# Swaps in a nanobody against an archaeal iclR-type protein

The target is an HTH iclR-type domain-containing protein from Archaea.

Target sequence: MLAIGGSGKDGYLDEIEERILRSLAAKPSSSISEIARELTVNRSTASKYLHVLRAKKRVHFRQIGPVKLWSLEEA

Starting nanobody, numbered sequentially along the chain: QVQLVESGGGLVQAGGSLRLSCAASGRDFRIIGFGWFRQAPGKERDIVAAIFLDDGTTYYADSVKGRFTISRDNAKNTVYLQMNSLKPEDTAVYYCNADYKYVGSPPIEESWGQGTQVTVSS

The predicted pose of the binder on its target:
Amino acid sequence: MLAIGGSGKDGYLDEIEERILRSLAAKPSSSISEIARELTVNRSTASKYLHVLRAKKRVHFRQIGPVKLWSLEEA
Amino acid sequence: QVQLVESGGGLVQAGGSLRLSCAASGRDFRIIGFGWFRQAPGKERDIVAAIFLDDGTTYYADSVKGRFTISRDNAKNTVYLQMNSLKPEDTAVYYCNADYKYVGSPPIEESWGQGTQVTVSS
């Protein structure tokens, strides 16, 4: 009944998180709309995953007017 | 309070060039980023380009990459948008806006200037 070794990550969430990180590695920064379009998800879904990654300290945003521009967090 | 004033718009034929300027004035702030936005009739205002002053990072919307260049004059609190290879779909009112570093900031009100009109004829 224990599946600890094979289920350390949710496969669906890990895939989308990885795709976001890969997209941001290829560009200096991106808007939510660009990320949503590239991943073929709606803006609400892209925003949710970006904030999850921000909580994990993997991404950050900088704001200009009403727009957030997302980038990889440098470690 | 910060005031941002756009200038440099005009009428130009397709394939032409214009340079827009955005001058910042005011006190008790430090600007840490600038952005150019545009609004065509019947459309929402969209970000076109941005520059962050701490690391020089830039952003360009896909529709303008390779044609537009954002730059700054550090001595004058001025940012520019060089627009080359202009197309009729670039026709819009262009606005600048900024990101500020403030200590004990008052409530932020979204405030846009009158902008500068760019009209590209075919």

All structures and binding outcomes here come from computational prediction rather than measurement.

## CDR2 and its neighbours

Problem: What does F34R/A50R/F52L, spanning CDR1 and CDR2, do to the starting parent?

Solution: It is predicted to be strongly deleterious. Binder F52 rests on target R62, I64 and L69, while binder F34 and A50 graze target I64. The variant has no reliable pose, perhaps because arginines suit this largely hydrophobic patch poorly.

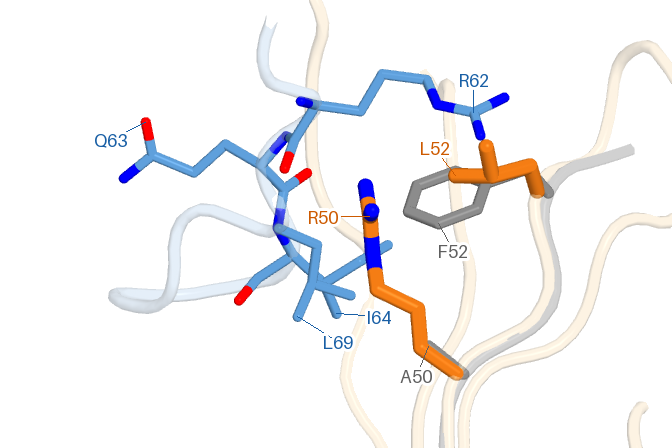
F52L and A50R on the parent's pose near target R62, I64 and L69, with old side chains gray, new ones orange and target residues blue. Dashes in these pictures mark polar contacts in a single prediction; the text follows the consensus of the predictions, so the two can differ.

Problem: How does I32L/F52R/D99E, with a swap in each CDR, fare?

Solution: It underperforms in silico. Binder I32 has no lasting contact, but F52R puts charge where a ring meets hydrophobic residues, and D99E lengthens a side chain lying against target Q63. The variant's placement is uncertain.

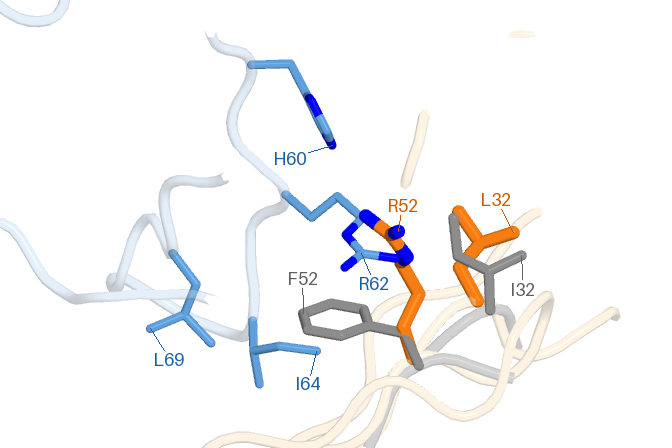
F52R and I32L on the parent's pose, with target H60, R62, I64 and L69.

Problem: What follows from G35P/T57I/N97D, again across all three CDRs?

Solution: The swaps are predicted to destabilize the complex severely. Binder G35 brushes target I64, binder T57 skims target P28 and R62, and binder N97 sits against target G65. No dependable pose remains; proline may distort the backbone, or the new charge may be poorly accommodated.

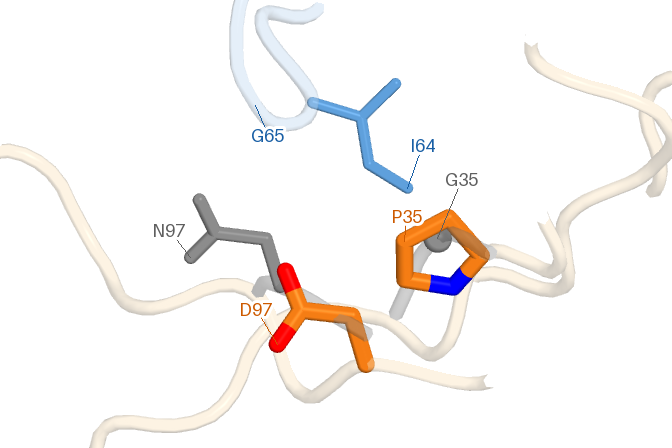
G35P and N97D beside target I64 and G65.

Problem: What happens with D54L/T57V in CDR2?

Solution: The pair is predicted to be neutral, so the parent stays. Binder L54 loses the aspartate's salt bridge to target R62, which binder V57 still grazes. That bridge seems dispensable, possibly because binder D55 also pairs with the arginine.

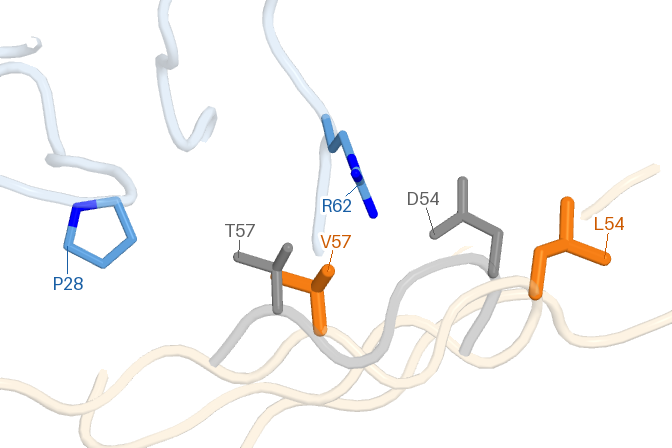
T57V and D54L with target P28 and R62.

Problem: How does F34L/G35H/D99A, in CDR1 and CDR3, compare?

Solution: This variant underperforms in silico and cannot be placed reliably. Histidine may crowd target I64 where glycine leaves room, while alanine trims away most of the side chain that meets target Q63.

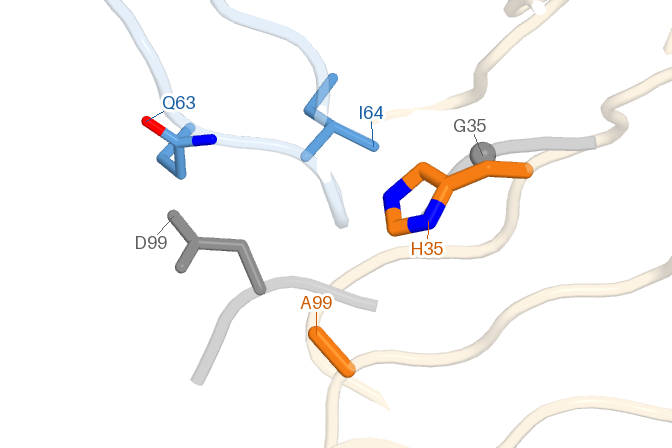
D99A and G35H near target Q63 and I64.

Problem: What does CDR2 make of F52Q/D54Q?

Solution: The change is predicted to be deleterious, leaving the pose unresolved. It removes both the ring on target I64 and L69 and a charge paired with target R62. Since D54L/T57V is tolerated, losing the ring is the likelier cause.

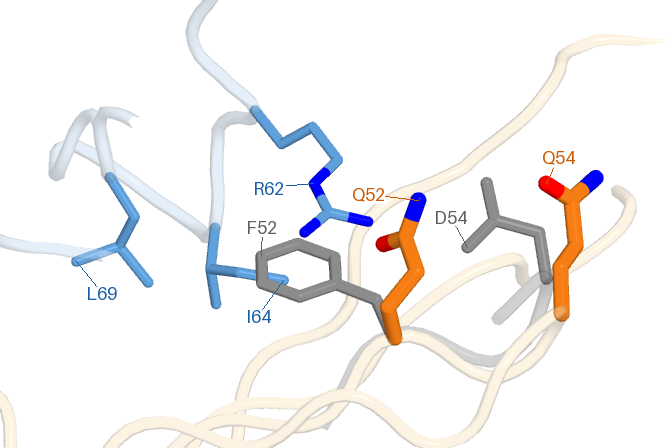
F52Q and D54Q on the parent's pose, with target R62, I64 and L69.

Problem: What is the effect of G35S/D99E, in CDR1 and CDR3?

Solution: It is predicted to destabilize the complex greatly. Both side chains grow only modestly, beside target I64 and Q63 respectively, yet no convincing pose emerges. Space along this target strand may be tight.

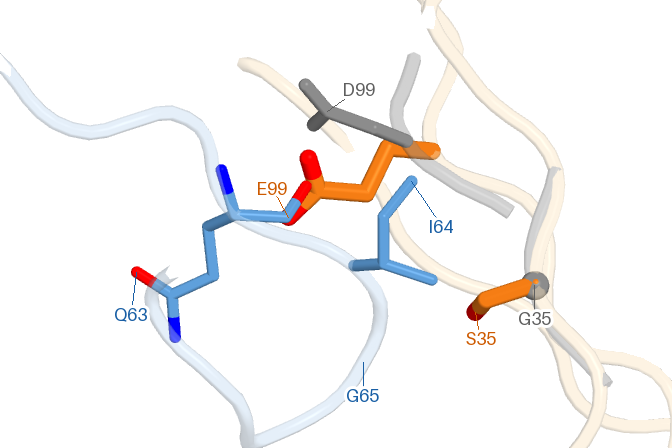
D99E and G35S on the parent's pose, beside target Q63, I64 and G65.

Problem: How does the CDR2 pair F52M/Y59F perform?

Solution: It underperforms in silico, with no trustworthy pose. Methionine remains hydrophobic but lacks the flat ring that covers target I64 and L69. Y59F removes the hydroxyl that hydrogen-bonds to target E34. Either loss could matter.

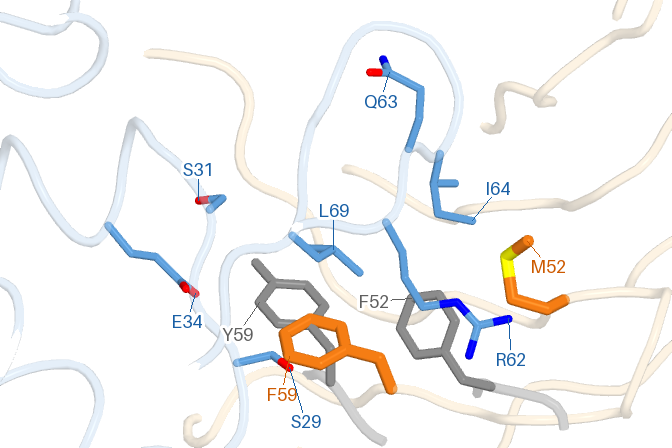
Y59F and F52M with target E34, R62, I64 and L69.

Problem: What about I32L/F52R, this time keeping binder D99?

Solution: The pair is predicted to be strongly deleterious, and its placement is again uncertain. These swaps therefore do harm without D99E. Arginine beside target I64 and L69 is the main suspect, although I32L could alter the shape of CDR1.

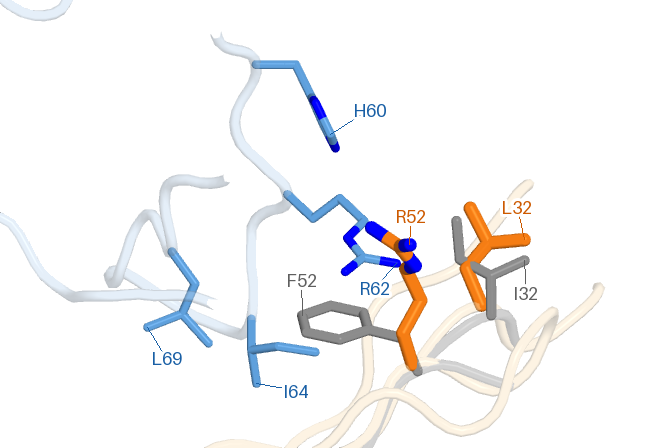
F52R and I32L overlaid on the parent's pose near target R62, I64 and L69.

## The loops around target Q63 to G65

Problem: What comes of A50L/N97S/D99E, in CDR2 and CDR3?

Solution: The variant underperforms in silico. In the parent, binder A50 lightly meets target I64 and L69, while binder N97 and D99 rest on target G65 and Q63. Resizing all three may spoil the fit, but there is no reliable pose to check.

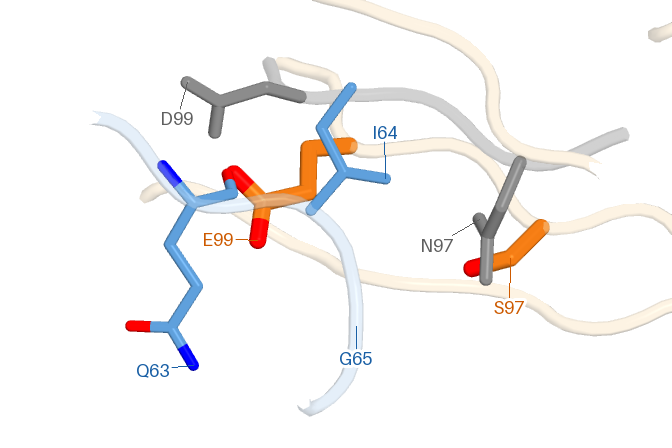
D99E and N97S alongside target Q63, I64 and G65.

Problem: How does the complex respond to G35S/F52L/D99F, one swap per CDR?

Solution: Severe destabilization is predicted, and the pose is unsettled. Leucine offers target I64 and L69 less surface than binder F52 does, while the other swaps add bulk near target I64 and Q63. Their separate effects are unknown.

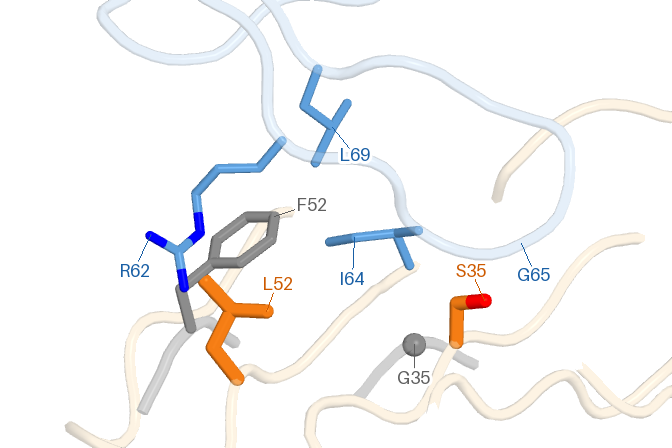
F52L and G35S with target R62, I64, G65 and L69.

Problem: What does G33A/F34M/K101R, in CDR1 and CDR3, do?

Solution: It outperforms the parent by a wide margin in silico and replaces it. Binder A33 grazes target Q63 as well as I64, binder M34 keeps a faint contact with target I64, and binder R101, like the lysine, has no steady partner.

Elsewhere, binder A50 settles onto target I64, binder F52 takes over from D99 against target Q63, and binder framework D62 gains a salt bridge to target K27. The swaps may help indirectly by reseating their neighbours, though none can be credited alone.

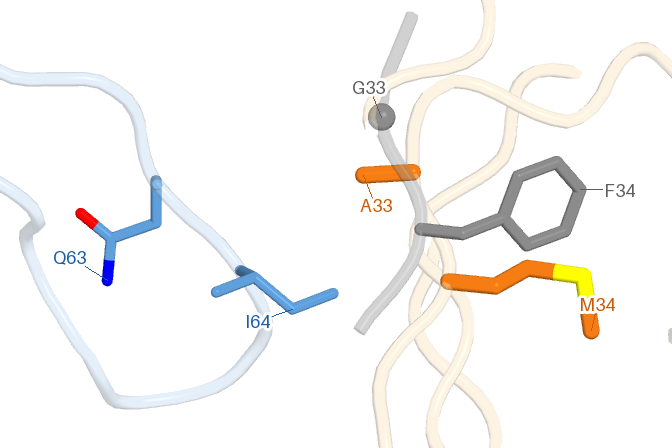
G33A and F34M near target Q63 and I64.

Problem: How does T57S/D99Q, in CDR2 and CDR3, affect this new parent?

Solution: The predicted effect is neutral, and the swaps are not kept. Binder S57 turns a glancing contact with target R62 into a hydrogen bond. Binder Q99 stays against target I64 but loses the aspartate's hydrogen bond to the target G65 backbone. Binder F52 also leaves target Q63, and binder D62 loses its bonds to target K27 and E34, so gain and losses may cancel.

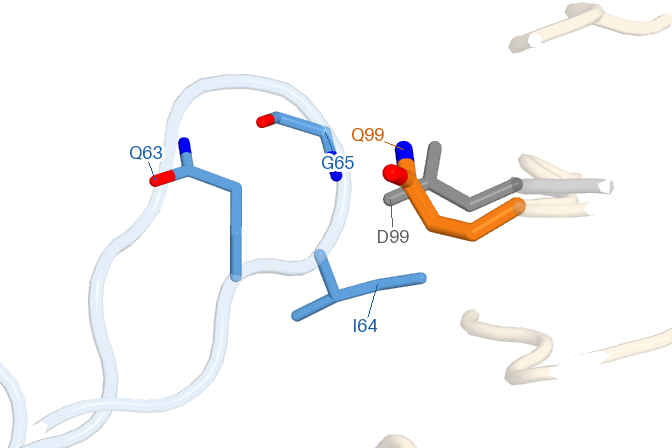
D99Q beside target Q63, I64 and G65.

## CDR3 and the aromatic contacts

Problem: What results from Y59T/D99I, also in CDR2 and CDR3?

Solution: It underperforms badly in silico and adopts a different pose. Binder T59 loses the tyrosine's contacts with target E34 and L69. Binder I99 lies against target I64 and V67, but its side chain cannot hydrogen-bond to target G65. The added hydrophobic contact apparently fails to compensate.

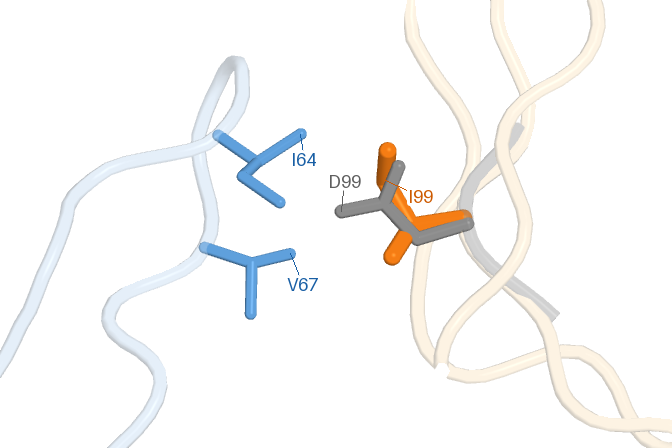
D99I with target I64 and V67, the parent laid onto the variant's pose.

Problem: What happens with P107V/E110N, further along CDR3?

Solution: The pair is predicted to be beneficial, and this variant becomes the parent. Binder position 107 has no steady contact before or after. Binder N110 skims target G65, where the glutamate skims both G65 and P66, and binder N97 loses a hydrogen bond to the target G65 backbone. These contacts do not explain the gain.

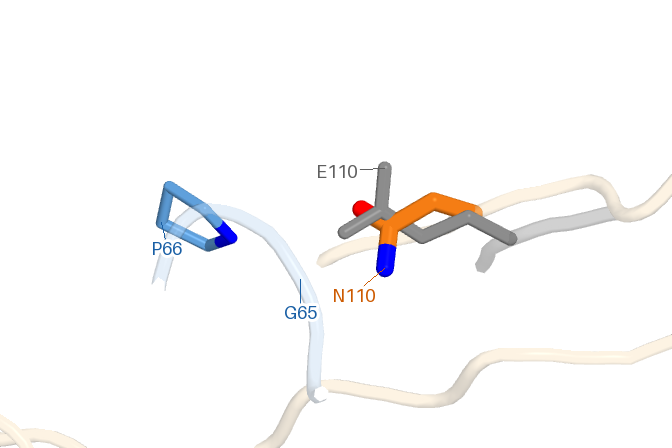
E110N near target G65 and P66.

Problem: How does A33P/M34L/N97D, in CDR1 and CDR3, compare with that parent?

Solution: It is predicted to be highly deleterious, yielding no dependable pose. All three parent residues lightly touch the target's Q63 to G65 stretch. Proline may strain CDR1, and aspartate may sit poorly near backbone carbonyls, though N97D is never tested alone.

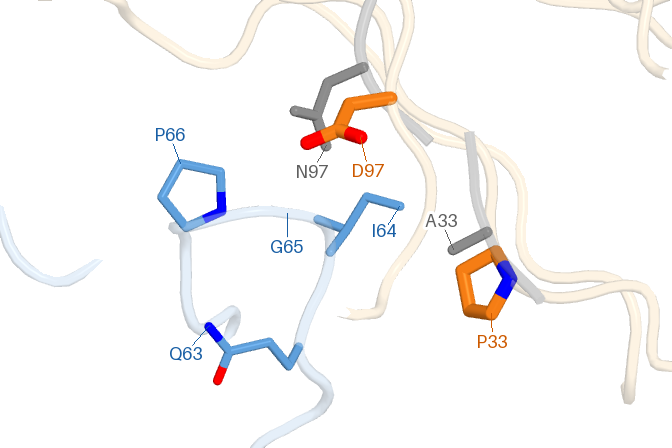
N97D and A33P with target Q63, I64, G65 and P66.

Problem: What is the outcome of Y59D/N97S, in CDR2 and CDR3?

Solution: These swaps are predicted to destabilize the complex sharply. Binder D59 still meets target L69 and gains a hydrogen bond to target S29, but loses target E34, which its charge may repel. Binder S97 grazes target I64 and no longer reaches G65.

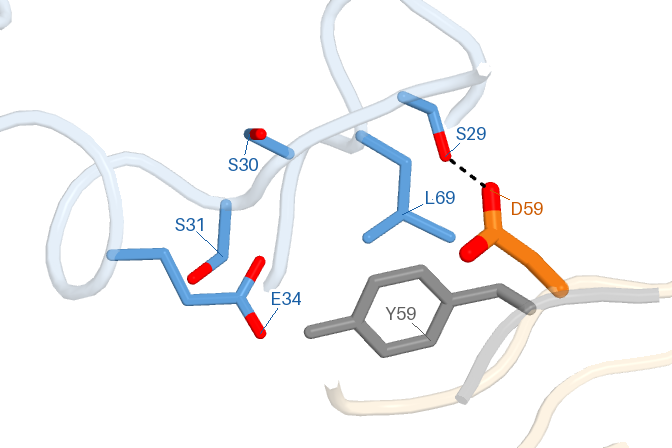
Y59D among target S29, S31, E34 and L69.

Problem: Where does F52A/D54S/N110Q, in the same two loops, leave the design?

Solution: It underperforms heavily in silico and cannot be placed with confidence. Alanine removes the ring spanning target R62, Q63, I64 and L69. That probably outweighs losing binder D54's salt bridge or altering binder N110's faint contact with target G65.

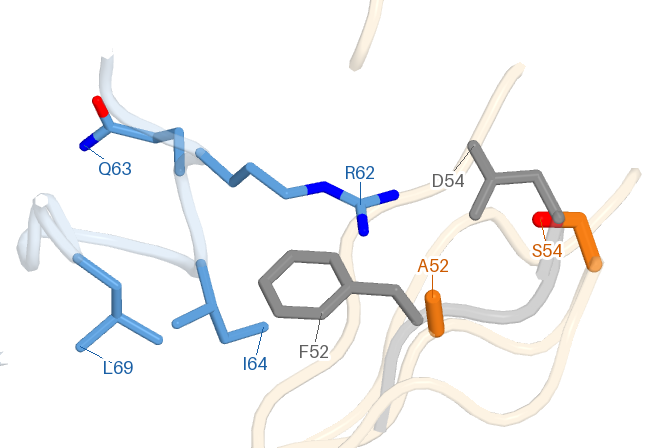
F52A and D54S on the parent's pose, with target R62, Q63, I64 and L69.

## The whole interface

The best design carries G33A/F34M/K101R/P107V/E110N. It far outperforms the start in silico, with moderate confidence in its predicted interface.

Final sequence: QVQLVESGGGLVQAGGSLRLSCAASGRDFRIIAMGWFRQAPGKERDIVAAIFLDDGTTYYADSVKGRFTISRDNAKNTVYLQMNSLKPEDTAVYYCNADYRYVGSPVIENSWGQGTQVTVSS

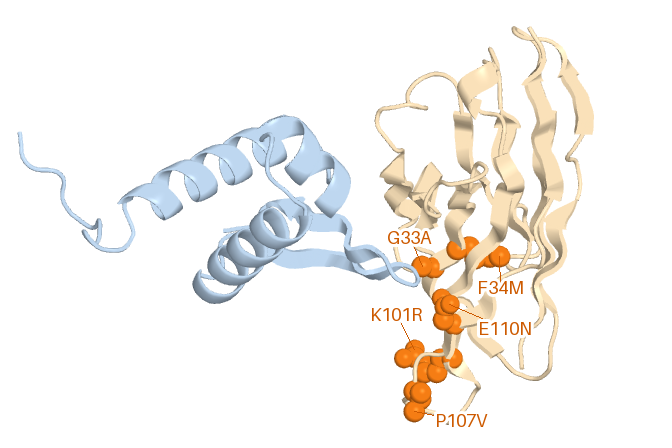
The final complex, with the target pale blue, the binder pale orange and side chains that differ from the start as orange spheres.

The predictions favor hydrophobic cover for target I64, P66, V67 and L69, supplied by binder A50 and F52 and framework F37, I47 and W112. They favor keeping phenylalanine at binder position 52 and tyrosine at 59, whose ring meets target L69 and whose hydroxyl bonds to target E34. Every variant replacing either underperforms, though always alongside other swaps.

Polar contacts surround this patch. Binder D54 and D55 pair with target R62, although D54 appears replaceable. Binder D62 pairs with target K27 despite lying near the like charge of target E34, and binder D99 hydrogen-bonds to the target G65 backbone.

The predictions favor keeping binder G35 and A50 small, and disfavor combinations that bring arginine to the hydrophobic patch, proline to CDR1 or aspartate to binder positions 59 or 97. The computed gains come from residues with little or no direct contact, changed while the aromatic contacts stay in place.